The target is a coiled coil domain-containing protein from Balneolaceae, or possibly one domain of it. The site of interest lies along helices where many charged side chains surround a few aromatic and aliphatic ones.

Target sequence: MATREEYIEKLEAQLKEWNARIDKLQERANQESQELKEKANRKVARLKDKRSQLRDKLEKIKDSGEDAFEKIKVDAEVLWKDVKEGFAELQSILRE

The binder is a nanobody, numbered sequentially along its chain, and starts as: QVQLVESGGGLVQPGGSLRLSCAASGFTLEKSEMNWVRQPPGKGLEWVSGINRYFNLITYADSVEGRFTIIRDNDKKMVYLQMTSLKTEDTAVYYCARYPNLDDDDDDDHEGQGTQVTVSS

Predicted complex (target, then binder):
């Protein structure tokens, strides 16, 4: 029963969760010195770009048939990995 | 309250194997995102592997894919990282965490103390 609609629902929930986490890290970054803030904001911008790309994949999945869904799903999963890596990088900057 | 306890680290030669363990309590493991993150000496955090909360999708960083395997045992409330073909660049403190950035300001501590892996000939 893992359907296209189930994948869409879960991906929307994940994006909403990441939106909140990115906003929190952005707020944290804005409290730092100018140099650290600029480094962190570049990483935040990259995360926002990856999130936007993932949202685009989500919209394509909503419009696709089953064959296109699997291809788009694979692309979305690569972006998923990129976002996880981005969170770790951003945290490293804010802890240092 | 969430509690994560890592173990299984040690000193190993290049090409060797280790299995790291993460004992999890205080949350529903099977419905949670789980990640391994490492900190090499003198460097920042590096995400290693994770199980996606919503899909149970398993992903790996490029540097460890094919060599490391993340395993979740919901009945025992354990997450493992099976490491093989270890390299000196795998030397790090390894943490299990619910989030790839180790931190969540609104919740209890989601990271343990970590377990040291040292790969040296």
């Amino acid at each position: 029963m893992a359907t296209r609609e189930e994948y869409i629902e879960k991906l929307e929930a994940q994006l909403k969760e990441w939106n909140a986490r990115i906003d929190k890290l952005q707020e944290r970054a804005n409290q730092e010195s100018q140099e650290l803030k600029e480094k962190a904001n570049r990483k935040v911008a990259r995360l926002k770009d990856k999130r936007s790309q993932l949202r685009d994949k989500l919209e394509k999945i909503k419009d696709s048939g089953e064959d296109a869904f699997e291809k788009i799903k694979v692309d979305a999963e690569v972006l998923w990995k990129d976002v996880k890596e981005g969170f770790a990088e951003l945290q490293s900057i804010l802890r240092e | 309250q969430v509690q994560l306890v890592e173990s299984g680290g040690g000193l190993v030669q290049p090409g060797g194997s280790l299995r790291l363990s993460c004992a999890a309590s205080g949350f529903t493991l099977e419905k949670s995102e789980m990640n391994w993150v490492r900190q090499p000496p003198g460097k920042g955090l590096e995400w290693v592997s994770g199980i996606n909360r919503y899909f149970n999708l398993i992903t790996y960083a490029d540097s460890v894919e094919g060599r490391f395997t993340i395993i979740r045992d919901n009945d025992k409330k354990m997450v493992y990282l099976q490491m093989t073909s270890l390299k000196t660049e795998d030397t790090a403190v390894y943490y299990c965490a619910r989030y790839p950035n180790l931190d969540d300001d609104d919740d209890d501590d989601h990271e343990g103390q970590g377990t040291q892996v040292t790969v040296s000939s």

All structures and binding changes here come from computation, and none has been measured. Each step mutates the template, meaning the best design so far. The first template has no reliably predicted position on the target.

What happens when Y54N, in the binder's CDR2 loop, is paired with N101D in CDR3? The predicted effect is negative. One mutation removes an aromatic ring and the other adds an acid, but neither design is placed reliably, so contacts cannot explain the difference. Both mutations are dropped.

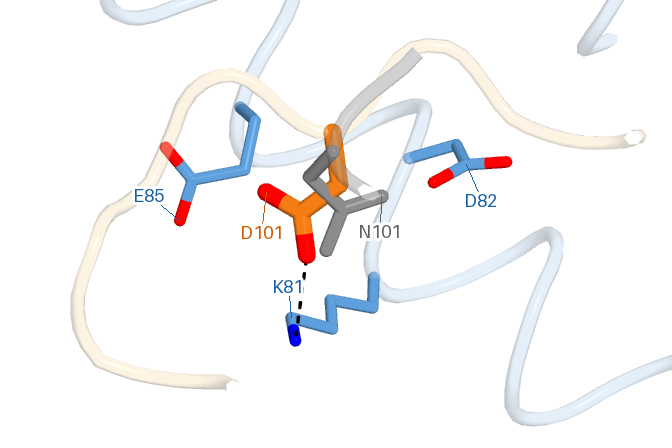
N101D near target K81, D82 and E85, with the old binder overlaid on the new pose (old side chain gray, new orange, target blue). Each close-up shows one of several predicted models, with close polar atoms joined by dashes; the text goes by what most predictions agree on, which may be fewer bonds.

How does the binder fare with I58P, at the end of CDR2, and Y99W in CDR3? This step is predicted to boost binding greatly. A defined complex emerges, with binder W99 resting against target R21, K84 and F87, while P58 makes no lasting contact. The larger indole plausibly suits a surface formed by a phenyl ring and the hydrocarbon stems of basic residues, though this step alone cannot apportion credit. Both mutations enter the template.

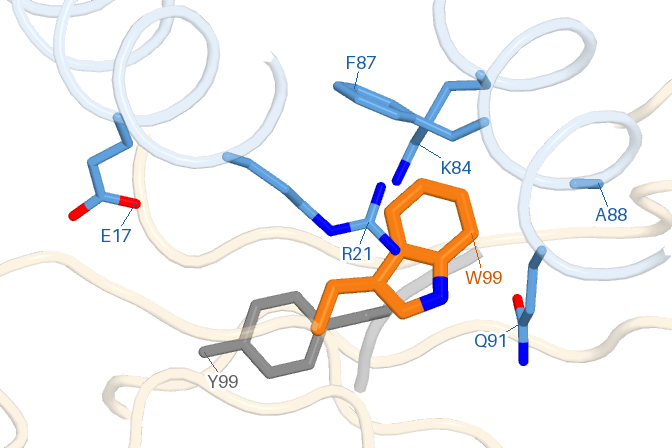
Y99W with target E17, R21, K84, F87, A88 and Q91.

What does D108A do within CDR3's run of aspartates? It is predicted to diminish binding. D108 only grazes target K24, and alanine has no stable partner. Elsewhere, binder W47 and T59 lose their packing against target K81 and W80, and binder E111 loses its hydrogen bond to Q91. The aspartate, which stays, may support the interface indirectly.

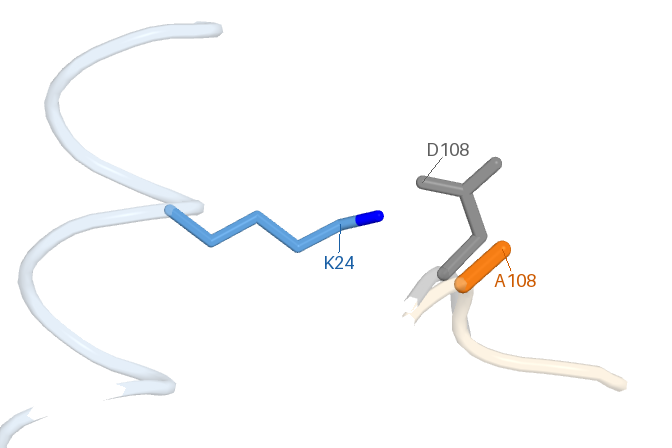
D108A beside target K24.

What follows from combining E33W in CDR1 with F55M in CDR2? The predicted effect is strongly negative, and the binder's placement becomes uncertain. E33, although close to the like-charged target E17, forms a salt bridge with K84 and a hydrogen bond with Q14. Binder F55 lies against target Y7, K10 and L11. Losing either the charge or the ring could be responsible, and the template keeps both.

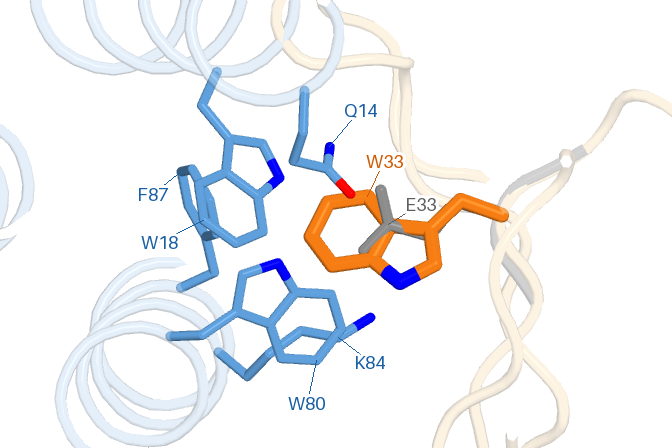
E33W overlaid on the earlier pose, with target Q14, W18, W80, K84 and F87.

What about F55L on its own? Predicted binding is about the same. Leucine retains target Y7 and K10 and touches W80 instead of L11, while binder N52 gains a hydrogen bond to K84. These gains may offset the loss, and the template keeps F55.

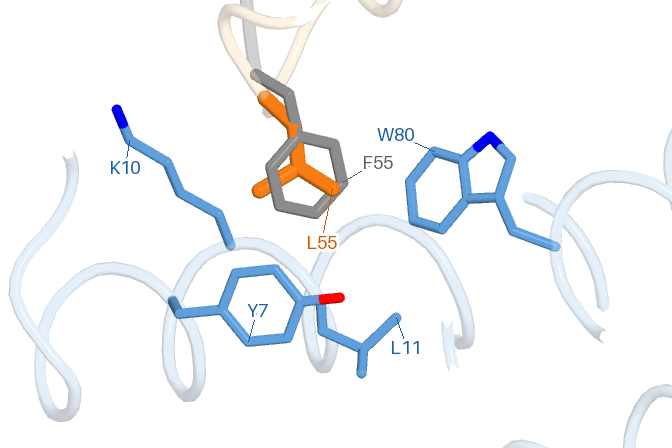
F55L with target Y7, K10, L11 and W80.

How does D107N in CDR3 affect the design? The predicted effect is roughly neutral. Packing and a salt bridge with target K24 give way to a backbone hydrogen bond with that lysine, suggesting that this charge is dispensable. The mutation is not carried forward.

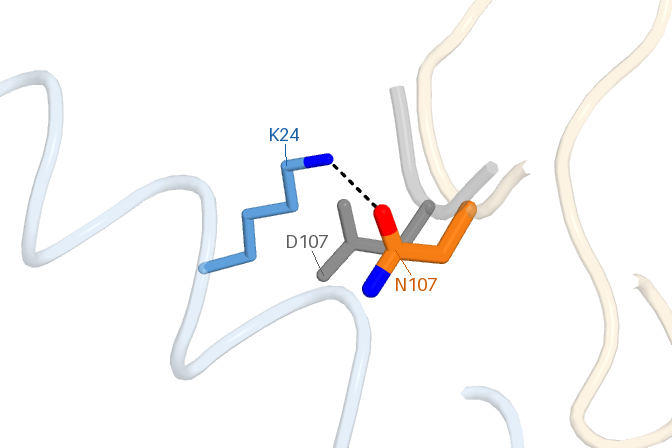
D107N beside target K24.

What comes of N35E, just after CDR1? It is predicted to diminish binding sharply. N35 hydrogen-bonds to target K84, and although glutamate could pair with a lysine, the variant has no dependable pose. The longer side chain, or a second acid near binder E33, may fit poorly. N35 stays.

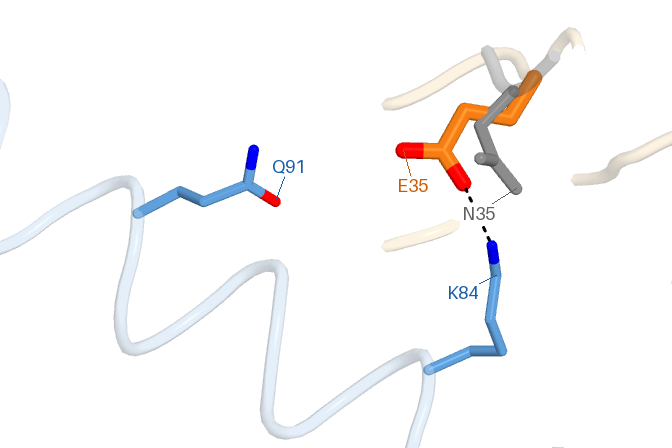
N35E with target K84 and Q91.

What happens when F55Y adds a hydroxyl to the CDR2 ring? The predicted effect is strongly negative. Packing against target Y7, K10 and L11 disappears, binder Y54 leaves Q14, and binder L102 loses its backbone hydrogen bond to E17. A polar tip is probably costly to bury in this largely nonpolar patch, and the mutation is discarded.

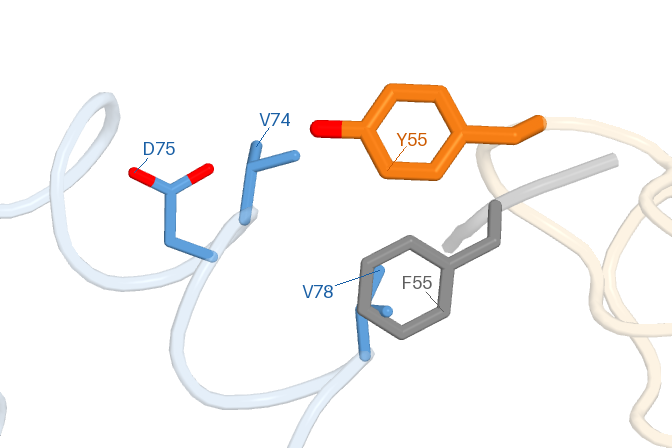
F55Y near target V74, D75 and V78, with the old binder overlaid on the new pose.

How does the design respond to D109R in CDR3? Predicted binding falls steeply. D109 forms a salt bridge with target R21, whereas the variant cannot be placed with confidence. Reversing the charge likely turns attraction into repulsion. The template retains D109.

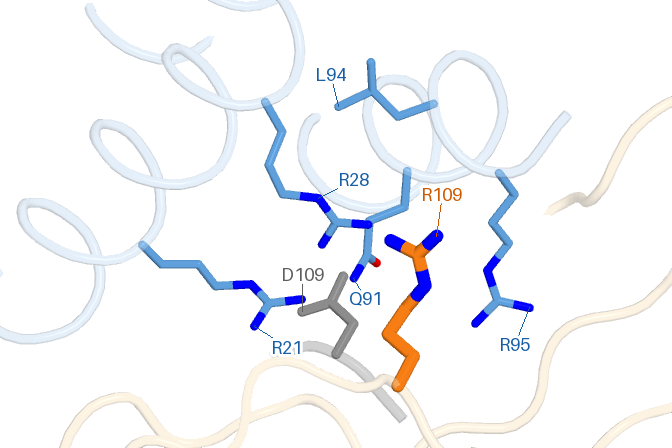
D109R with target R21, R28, Q91, L94 and R95.

What do Y54A in CDR2 and L102T in CDR3 do together? They are predicted to diminish binding. Y54 spans target K10, A13, Q14 and E17, with hydrogen bonds to K10 and E17, while alanine only touches K10. Threonine keeps L102's contact with target K16 but loses both packing and a backbone hydrogen bond at E17. Binder F55 also leaves L11. Reduced coverage of the helix is a likely cause, though neither mutation can be singled out, and neither is kept.

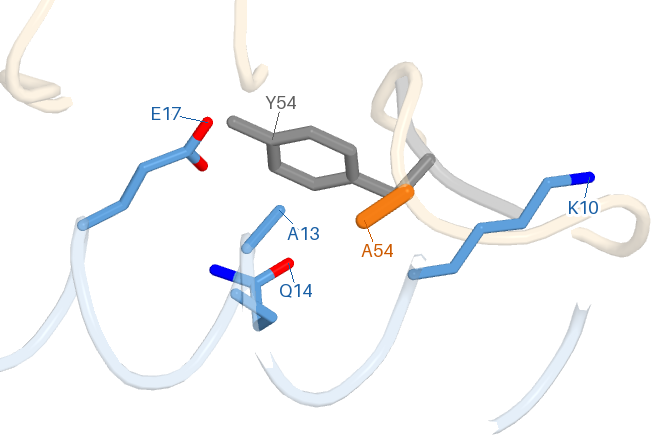
Y54A with target K10, A13, Q14 and E17.

And Y54F alone? The predicted effect is positive. Phenylalanine still covers target A13, Q14 and E17, although tyrosine's hydrogen bonds and K10 packing go, as does the bond from binder E111 to Q91. These losses do not explain a gain, but they suggest that the ring matters more than the hydroxyl. Y54F joins the template.

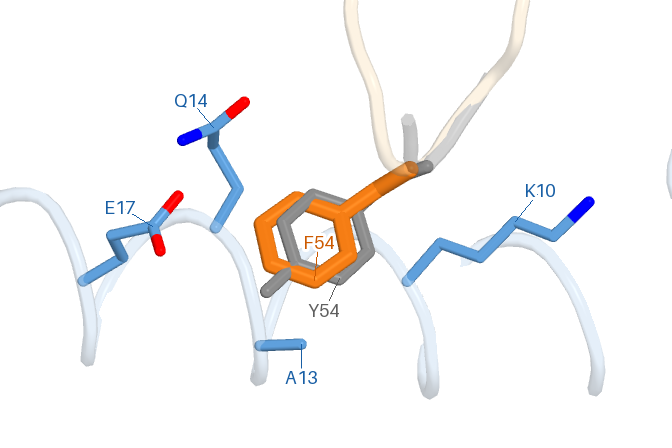
Y54F with target K10, A13, Q14 and E17.

What is the result of W99N in CDR3? It is predicted to diminish binding greatly, leaving no well-defined complex. A small polar amide presumably cannot replace the broad face that tryptophan presents to target R21, K84 and F87. W99 stays.

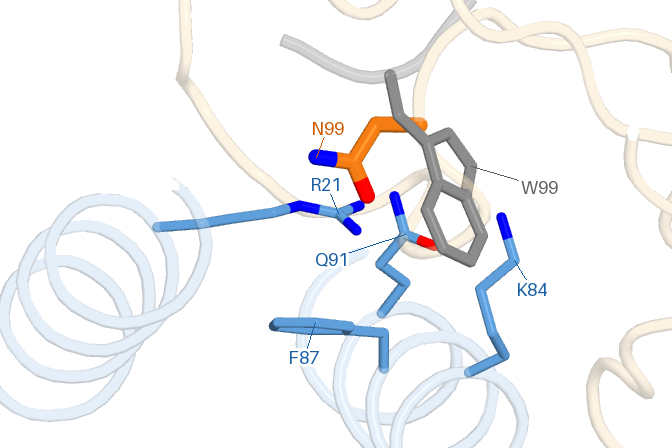
W99N overlaid on the earlier pose, with target R21, K84, F87 and Q91.

How does L102R, further along that loop, fare? Its predicted effect is strongly negative. Arginine preserves the packing and backbone hydrogen bond with target E17, but gains no salt bridge and loses contact with K16. Repulsion from that lysine may contribute. The template keeps leucine.

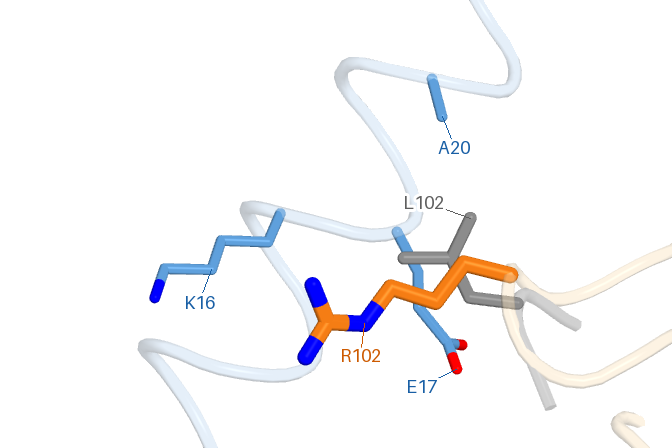
L102R with target K16, E17 and A20.

What if W99Y restores the starting residue? The reversal is predicted to diminish binding sharply. Tryptophan's fit against target R21, K84 and F87 gives way to an uncertain pose, even with binder P58 present. This isolates the importance of W99, which is retained, and suggests that a smaller aromatic ring is insufficient.

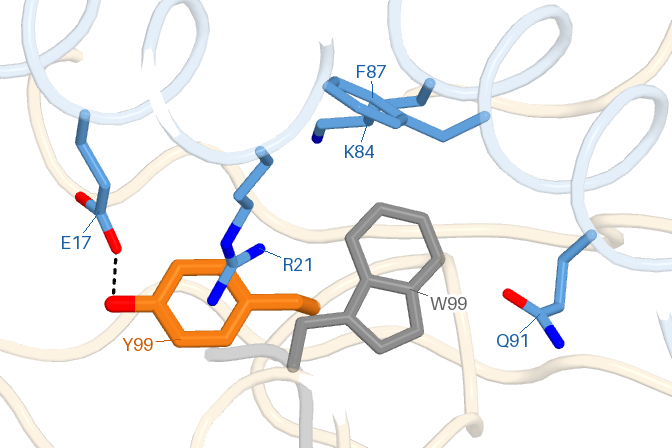
W99Y with target E17, R21, K84, F87 and Q91.

What does T59Y, just beyond CDR2, bring? The predicted effect is negative. Tyrosine keeps threonine's contact with target W80 and also reaches E77, while binder W99 gains a hydrogen bond to Q91. The added contacts do not account for the decline, and T59 remains.

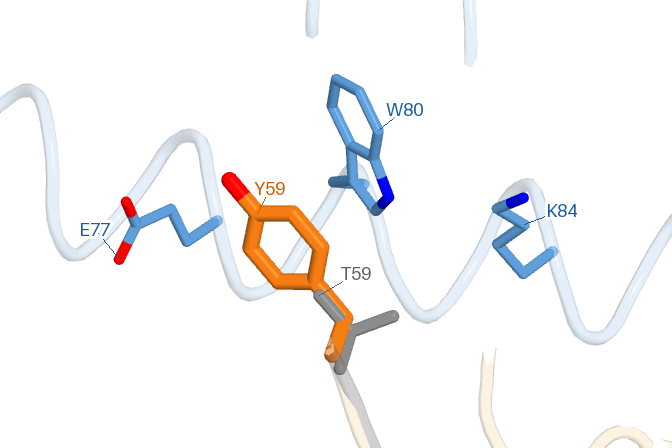
T59Y with target E77, W80 and K84.

How does N52R in CDR2 turn out? It is predicted to diminish binding severely. N52 hydrogen-bonds to target Q14 and sits against W80, whereas the variant finds no convincing placement. A long, positive side chain may be crowded here or repelled by nearby target K84. The mutation is dropped.

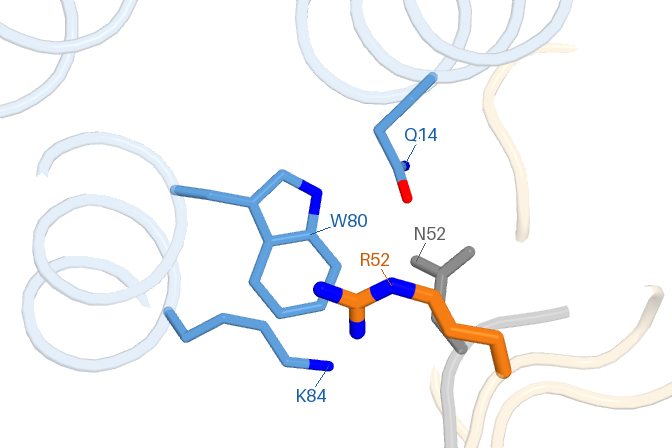
N52R overlaid on the earlier pose, with target Q14, W80 and K84.

What about N52D at the same position? This mutation is predicted to boost binding. Aspartate stays against target W80 but loses the Q14 hydrogen bond, so direct contacts do not explain the gain. A compact acid may suit the neighborhood of target K84, which would also fit the arginine result. N52D enters the template.

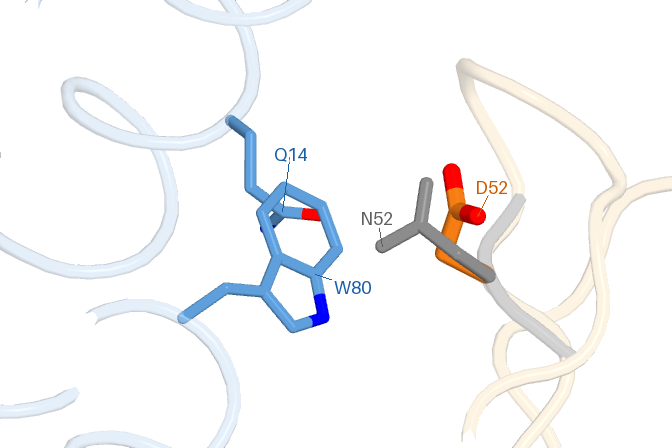
N52D with target Q14 and W80.

What does F55L do now that the template carries D52 and F54? Here the predicted effect is negative. F55 already reaches target W80 as well as Y7, K10 and L11, so leucine gives up L11 without a new partner in exchange. That may explain the difference from the earlier step. New contacts from binder E33, R53 and D108 to target W18, E17 and K24, respectively, apparently fail to compensate. F55 stays.

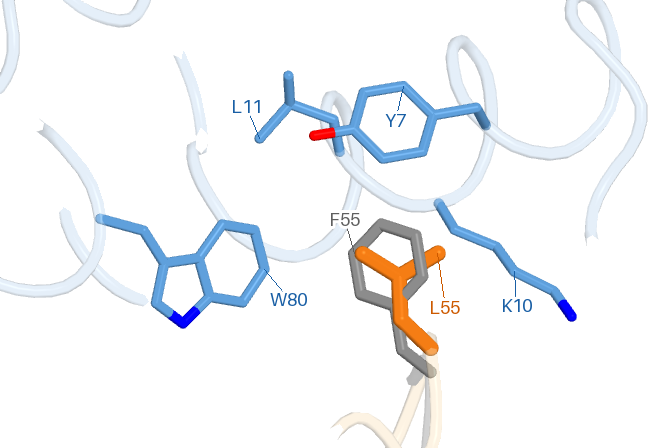
F55L with target Y7, K10, L11 and W80.

And how does N35E fare on this template? It is again predicted to diminish binding greatly. The hydrogen bond to target K84 becomes a salt bridge, and binder D109 gains another with R28. However, binder W99 loses its packing against K84, and P100 against R21. The glutamate seems to disturb CDR3 packing that is worth more than the new ion pairs, and it is not kept.

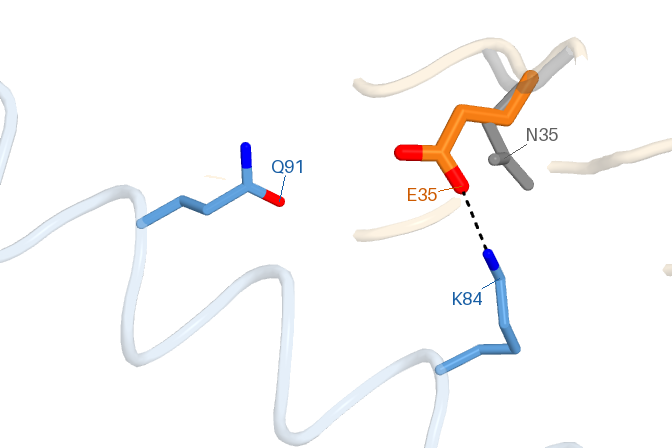
N35E with target K84 and Q91.

The best design carries N52D, Y54F, I58P and Y99W. It has a confidently modelled interface and is predicted to bind far better than the start.

Final sequence: QVQLVESGGGLVQPGGSLRLSCAASGFTLEKSEMNWVRQPPGKGLEWVSGIDRFFNLPTYADSVEGRFTIIRDNDKKMVYLQMTSLKTEDTAVYYCARWPNLDDDDDDDHEGQGTQVTVSS

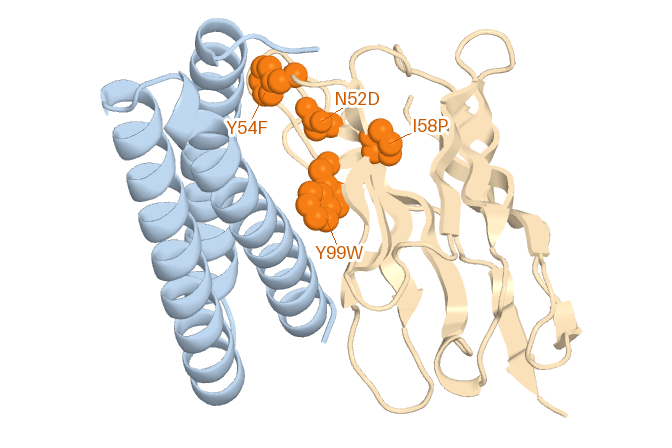
The final complex, with the target pale blue, the binder pale orange and the mutated side chains as orange spheres.

Against this target, the predictions favor nonpolar side chains laid along the helices. The clearest preference is tryptophan at binder position 99, against target R21, K84 and F87. Phenylalanine suits position 54, over target K10, A13, Q14 and E17, and position 55, against Y7, K10, L11 and W80. Leucine at 102 covers target K16, E17 and A20. The contribution of P58 is never isolated.

Around these residues, the predictions favor compact polar groups and suitably placed acids: binder D52 beside target W80, N35 and probably E33 facing K84, and D109 paired with R21. Binder D108 is preferred to alanine, while 107 tolerates a neutral amide. They disfavor arginine at 52, 102 or 109, tyrosine at 55 or 59, glutamate at 35 and smaller residues at 99, and they caution against trading established packing for an extra salt bridge.